User: How does this 82-residue minibinder sit on its target, large ribosomal subunit protein uL23 from the Bacteroidota/Chlorobiota group?

Starting design: SHRQERQVIRLMRRVMRLARAEGLSVRDRQRLSITGLRMLIGPRDRRRVEAGLAELRRVVAGSPARGRFLAIIDEIERVLRQ

Target: MKTILKKPVITEKATAMNENGVYVFIVDKKATKAEIKTAVEKMYEDQGAKVAKVRTAIIFGKPKFRYLKTAITKGHTSTYKKAFVQLVEGSTIDIFDTEEA

The two are predicted to dock like this:
Amino acid sequence: MKTILKKPVITEKATAMNENGVYVFIVDKKATKAEIKTAVEKMYEDQGAKVAKVRTAIIFGKPKFRYLKTAITKGHTSTYKKAFVQLVEGSTIDIFDTEEA
Amino acid sequence: SHRQERQVIRLMRRVMRLARAEGLSVRDRQRLSITGLRMLIGPRDRRRVEAGLAELRRVVAGSPARGRFLAIIDEIERVLRQ
Repeated sequence: MKTILKKPVITEKATAMNENGVYVFIVDKKATKAEIKTAVEKMYEDQGAKVAKVRTAIIFGKPKFRYLKTAITKGHTSTYKKAFVQLVEGSTIDIFDTEEA
Repeated sequence: SHRQERQVIRLMRRVMRLARAEGLSVRDRQRLSITGLRMLIGPRDRRRVEAGLAELRRVVAGSPARGRFLAIIDEIERVLRQ
């Protein structure tokens, strides 16, 4: 089974969304909204999580350059998918109780 | 540090599990979770950490398990102070 939910996004902006029942995750780039909904409901089943809506956004990788004493190295930040998961009213999830592999 | 972050995450998980076991309201559990996340985002911001610890203590003040919560919260404070 492929891992759909990779990790929660923990930023000031994402935390503010949690106050409104929206939880932000980094997800598998190929994951569909239906797969994300199922994964969230399964992962937080013991907390009674029910998903009302999923929105996704692709965040494209950017070139980056690092300067070392002897060379310039180049790399590329990874392209990834964010999922904005809105729970039904009265349903919440505890981000701290997430199993990480 | 990354070690510090992992310790706080583990301690907050204990807080959240205790909160569920003790039947704290959805609203109160969210107050705990949001506060924990904010402290993790800015662990070197002394005012944020102090306000966060005070909020954690305030949320659990009326709980029959207050002593158990406070023991964990005191440990969080110790970790964040190094």

Reply: It rests mainly on its first two helices. Binder I9, M12, M16, L37 and L40 surround target F96, while I34, L37 and I41 lie along the target stretch from I10 to E19. Binder arginines form salt bridges with the target's acidic E12, E19, D94 and D97. All structures and binding effects here are computed, not measured, and may be mistaken.

User: With that design as the reference, what does M12Y do?

Reply: Binder M12, in helix 1, lies against target F96. The substitution ranks far lower, and no reliable pose emerges. A rigid, bulky ring may not fit where flexible methionine does.

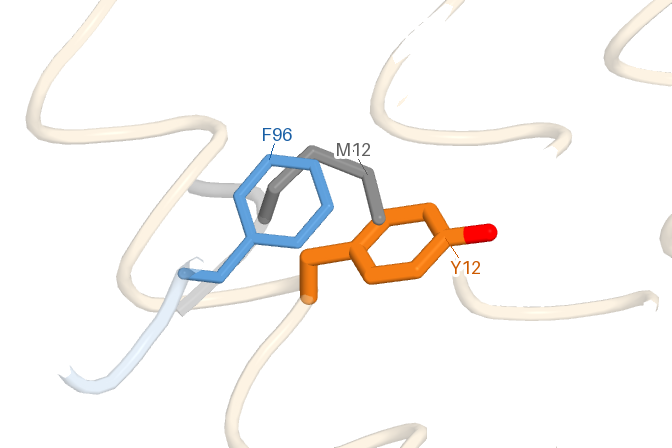
M12Y beside target F96, with the old side chain gray, the new one orange and the target's residues blue. Throughout, dashed lines are the polar contacts of just the one model drawn; the discussion ignores those that don't recur across predictions.

User: What about I41N?

Reply: I41, in binder helix 2, touches target I10, T11 and E12. Asparagine comes out behind in the prediction. Its placement is uncertain, but a small amide probably covers this patch less well than a branched hydrocarbon.

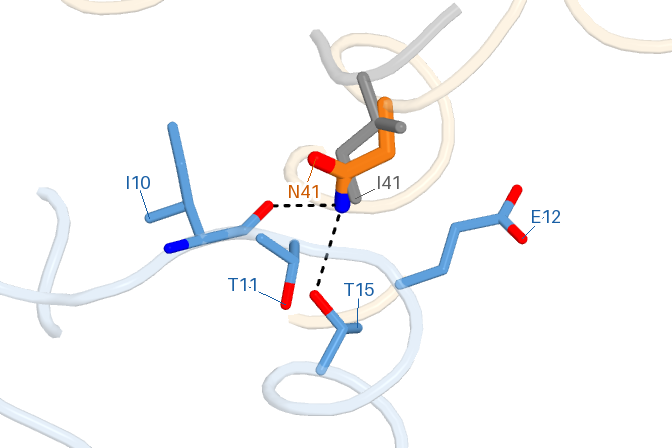
I41N with target I10, T11, E12 and T15.

User: And M12F/R29Y/R38E?

Reply: Binder M12 meets target F96; in helix 2, R29 grazes target T92 and R38 pairs with target E19. This step is computed to be strongly unfavorable and yields no dependable complex. Glutamate could repel E19, though the three effects cannot be separated.

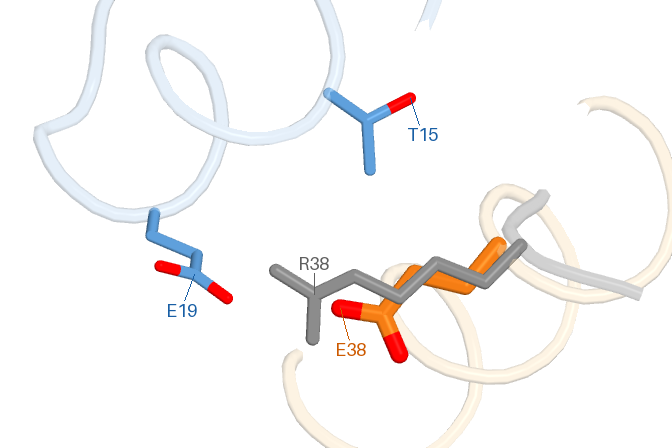
R38E laid onto the earlier design's pose, with target T15 and E19.

User: What happens with I34A?

Reply: I34, in binder helix 2, nestles against target T15, N18 and E19. Alanine is expected to reduce affinity greatly. The binder can no longer be placed with confidence, perhaps because a methyl group leaves too little surface against that target helix.

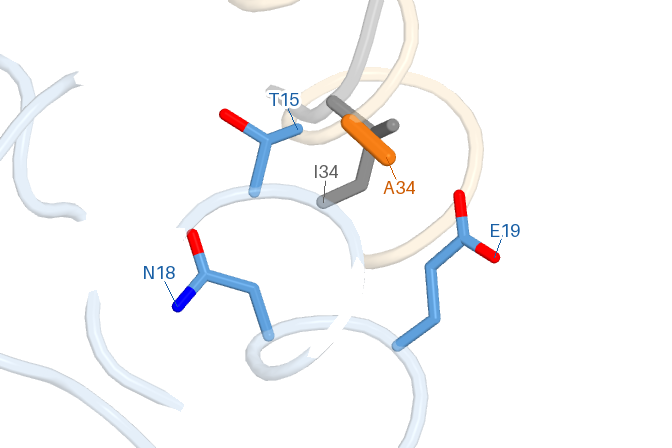
I34A opposite target T15, N18 and E19.

User: How does M12Y/I34M/L37I fare?

Reply: Besides binder M12 on target F96 and I34 on the target helix, this changes L37, which reaches from helix 2 to target I10, T15 and F96. It ranks far lower, with no clear binding mode. M12Y alone ranks far lower too, so this says little about its companions.

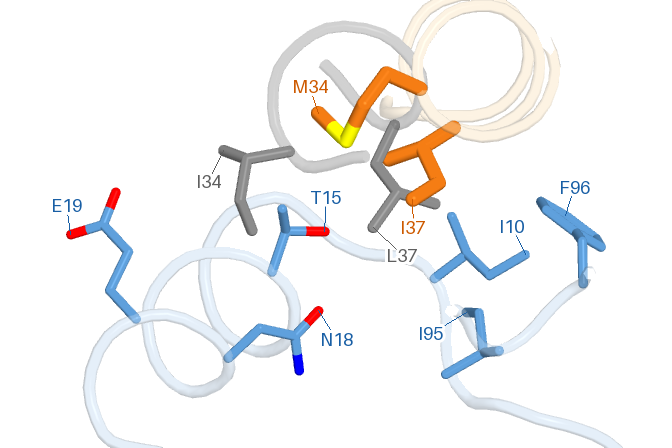
L37I and I34M among target I10, T15, N18, E19, I95 and F96.

User: What of R13L/I34F/R48H?

Reply: Binder R13, in helix 1, leans on target D97, I34 covers the target helix, and R48, in helix 3, pairs with target E12. The combination is computed to be unfavorable, and its contacts are unresolved. Less positive charge near an acidic surface or crowding by phenylalanine could contribute.

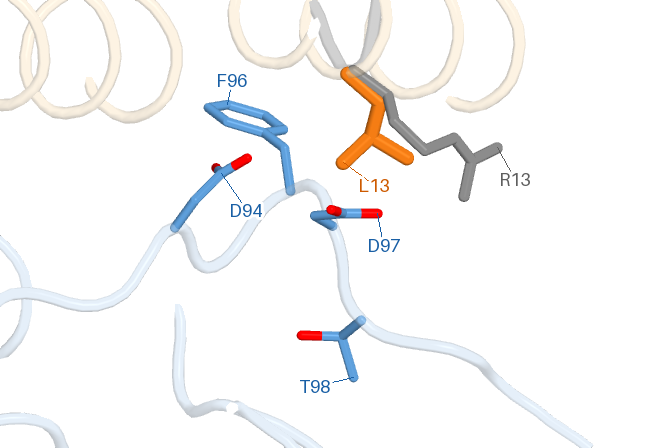
R13L overlaid on the earlier design's pose, near target D94, F96, D97 and T98.

User: And R20K/L37Y/R38Y?

Reply: Binder R20, in helix 1, touches target Q47 and forms salt bridges with target D94 and D97. L37 sits among target I10, T15 and F96, and R38 pairs with target E19. The variant comes out far behind in the prediction, without a trustworthy pose. Disturbed charge pairing and the bulk of the tyrosines are both plausible causes.

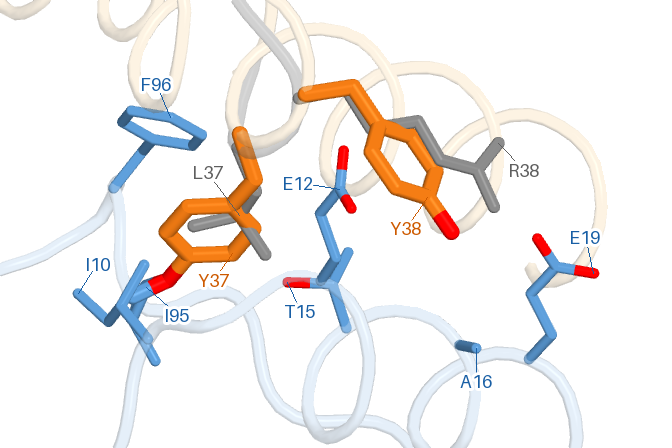
L37Y and R38Y with target residues including I10, T15, E19 and F96.

User: What does R20F/R38Q/R48E do?

Reply: These binder arginines all engage target acids: R20 with D94 and D97, R38 with E19, and R48 with E12. Replacing them is expected to reduce affinity sharply. No convincing arrangement is found, likely reflecting the combined loss of complementary charge.

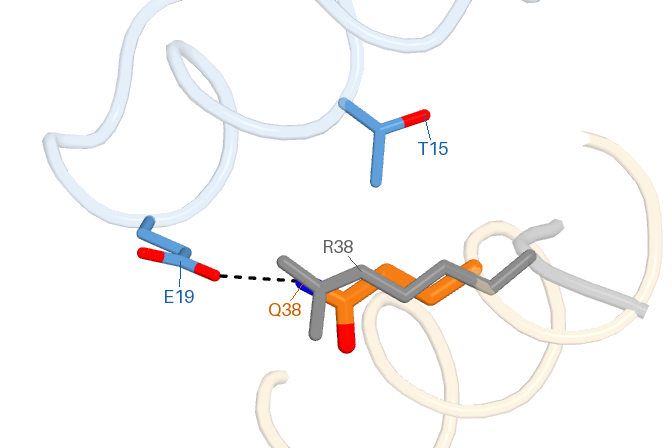
R38Q near target T15 and E19.

User: How about I41K?

Reply: Binder I41 covers target I10, T11 and E12. Lysine ranks lower and leaves the pose in doubt, despite the nearby acid. Together with I41N, this suggests that the position is better served by nonpolar packing.

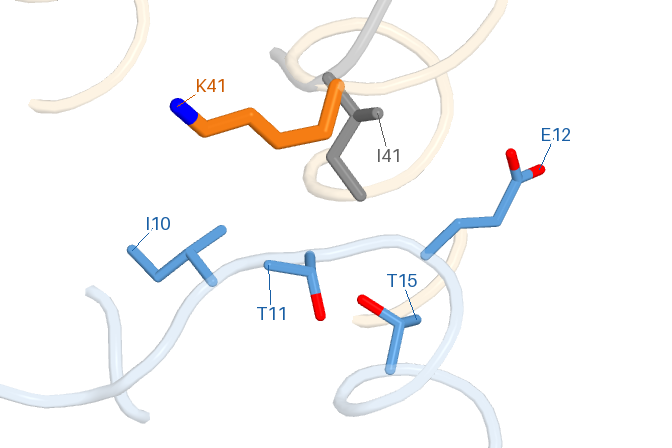
I41K beside target I10, T11, E12 and T15.

User: And R38S?

Reply: Binder R38 supplies the salt bridge to target E19. Serine is computed to be highly unfavorable, with no reliable docking. This step isolates the position and suggests that arginine's reach, charge or both matter.

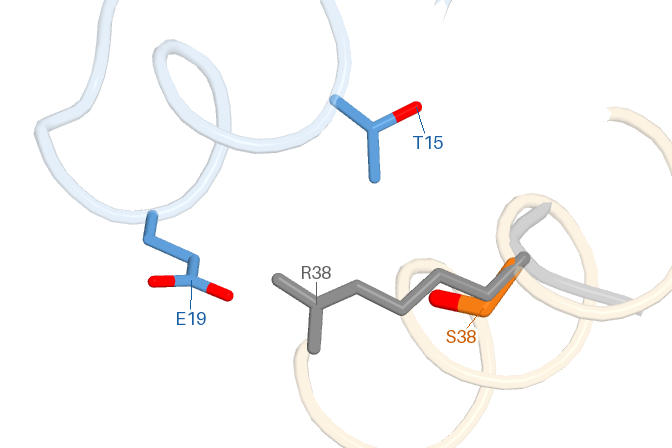
R38S facing target T15 and E19.

User: What comes of I9L/Q30S/R38K?

Reply: Binder I9, in helix 1, contacts target F96. Q30, in helix 2, touches target T92 and hydrogen-bonds to the backbone of target N18, while R38 pairs with target E19. The set ranks far lower, so the starting design remains the reference. The new geometry is uncertain. Lysine keeps the charge, but may not mimic arginine, and serine may fall short of N18; no single substitution can be blamed.

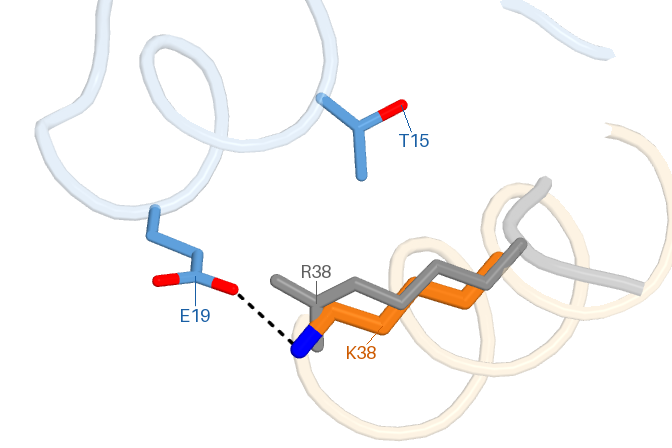
R38K alongside target T15 and E19.

User: What about S33H?

Reply: S33, in binder helix 2, only brushes target D94, I95 and F96. Histidine ranks higher, and this variant becomes the reference. The ring lies against those loop residues and hydrogen-bonds to the I95 backbone, so it probably fills underused space while satisfying a polar group. Nearby, binder L37 gains target I95, binder L40 shifts from target F96 to I10, and binder Q30 leaves target T92.

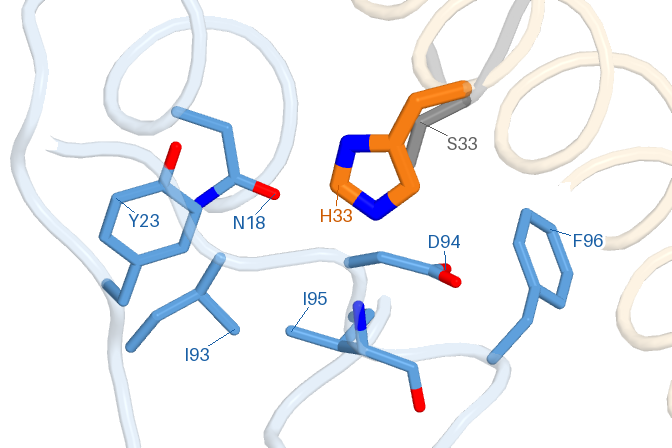
S33H with target N18, Y23, I93, D94, I95 and F96.

User: With H33 carried forward, what does M16N do?

Reply: In this reference, M16 of binder helix 1 rests on target D94. Asparagine comes out behind in the prediction. It keeps that contact and adds a hydrogen bond to D94, and binder V26 gains target T92. However, binder H33 loses target F96 and binder L40 loses target I10. In this setting, the lost packing may outweigh the new bond.

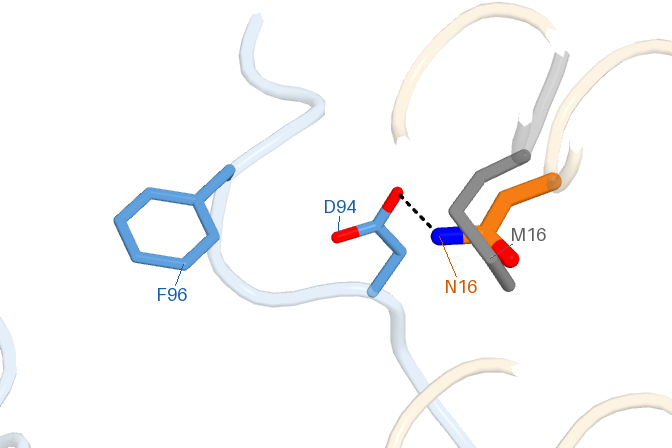
M16N next to target D94 and F96.

User: And I34H?

Reply: Binder I34 still lies on target T15, N18 and E19. The substitution is expected to reduce affinity. Histidine merely skims T15 and E19, binder Q30 loses its bond to the N18 backbone, and binder R38 loses its bridge to E19, although L40 regains target F96. Isoleucine's fit seems to support the polar contacts around it.

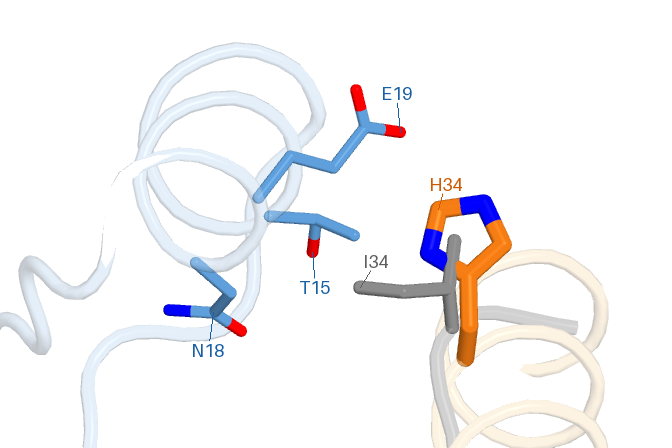
I34H with target T15, N18 and E19.

User: How does R17N/R38K/I41Y compare?

Reply: Binder R17, in helix 1, pairs with target D97, R38 pairs with target E19, and I41 covers target I10 through E12. This step is computed to be very unfavorable, leaving the S33H design as the reference. With no credible pose to inspect, weaker charge pairing and an ill-fitting tyrosine are only possibilities.

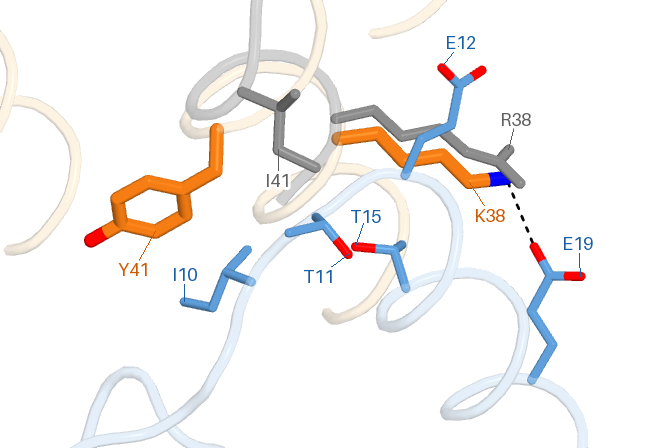
I41Y and R38K near target I10, T11, E12, T15 and E19.

User: What happens with M16N/L37Q/P43M?

Reply: Binder M16 touches target D94, and L37 contacts target I10, T15, I95 and F96. P43, in a binder loop, has no lasting contact with the target. The combination comes out far ahead in the prediction and becomes the reference.

Q37 stays against target I10, T15 and I95 and hydrogen-bonds to target T15 and N18. N16 hydrogen-bonds to target D94, while M43 finds no steady partner. Binder R20 gains a hydrogen bond to target Q47 but loses its bridge to D94, and binder V26 settles on target G90 and T92. Binder M12 leaves target F96, and H33 gives up its bond to the target I95 backbone.

Glutamine plausibly suits a partly polar site, since its stem can pack while its amide bonds. Because M16N alone ranks lower, the gain seems to require L37Q, P43M or both, but neither is isolated, and the contacts explain no role for M43.

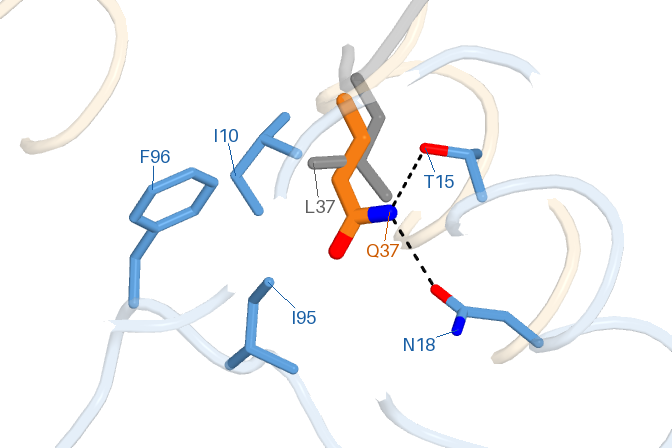
L37Q amid target I10, T15, N18, I95 and F96.

User: And I34R on that reference?

Reply: Binder I34 again spans target T15, N18 and E19. Arginine ranks far lower and is not kept. It forms a salt bridge with E19 and lies against it, but abandons T15 and N18. Binder Q30 loses its bond to the N18 backbone, while binder R17 gains packing on target D97. The extra charge pair apparently cannot replace isoleucine's close fit.

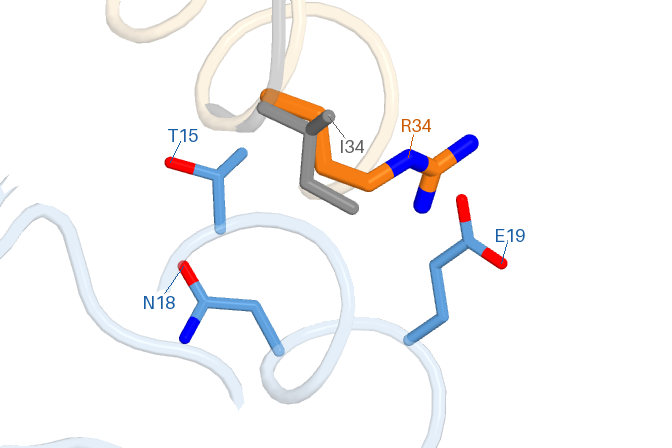
I34R beside target T15, N18 and E19.

User: Which design ranks highest overall?

Reply: The one carrying M16N/S33H/L37Q/P43M, which ranks far higher than the start and has a confidently predicted interface.

Its sequence: SHRQERQVIRLMRRVNRLARAEGLSVRDRQRLHITGQRMLIGMRDRRRVEAGLAELRRVVAGSPARGRFLAIIDEIERVLRQ

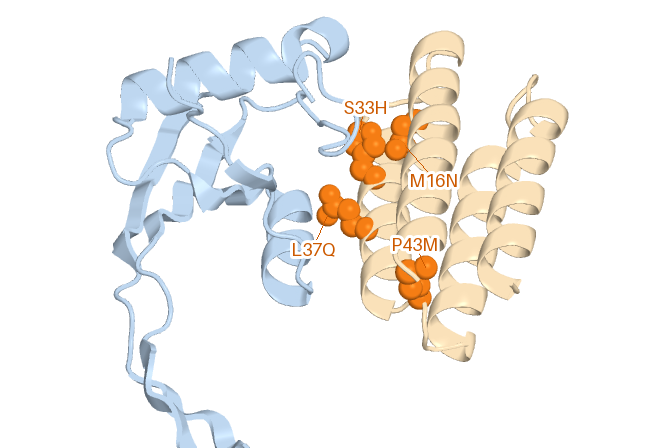
The whole final complex, with the target pale blue, the binder pale orange and side chains that differ from the start as orange spheres.

User: What does this target want from a binder?

Reply: The predictions favor branched nonpolar side chains at binder I34, against target T15, N18 and E19, and at I41, against target I10 through E12, with binder I9 and L40 covering target F96. They also favor arginines facing the target's acids: R38 with E12 and E19, R48 with E12, and R17 and R20 with D97. Of these arginines, only R38 is tested alone.

Polar side chains appear useful where they both pack and hydrogen-bond. Binder H33 has the clearest support, and in the final design it bonds to target T92 and the I93 backbone. Binder Q30 reaches the target N18 backbone, while Q37 and N16 are supported only together with M43.

The predictions argue against tyrosine at binder position 12, alanine, histidine or arginine at 34, serine at 38, and asparagine or lysine at 41. More broadly, they caution against giving up close packing merely to add a hydrogen bond or salt bridge.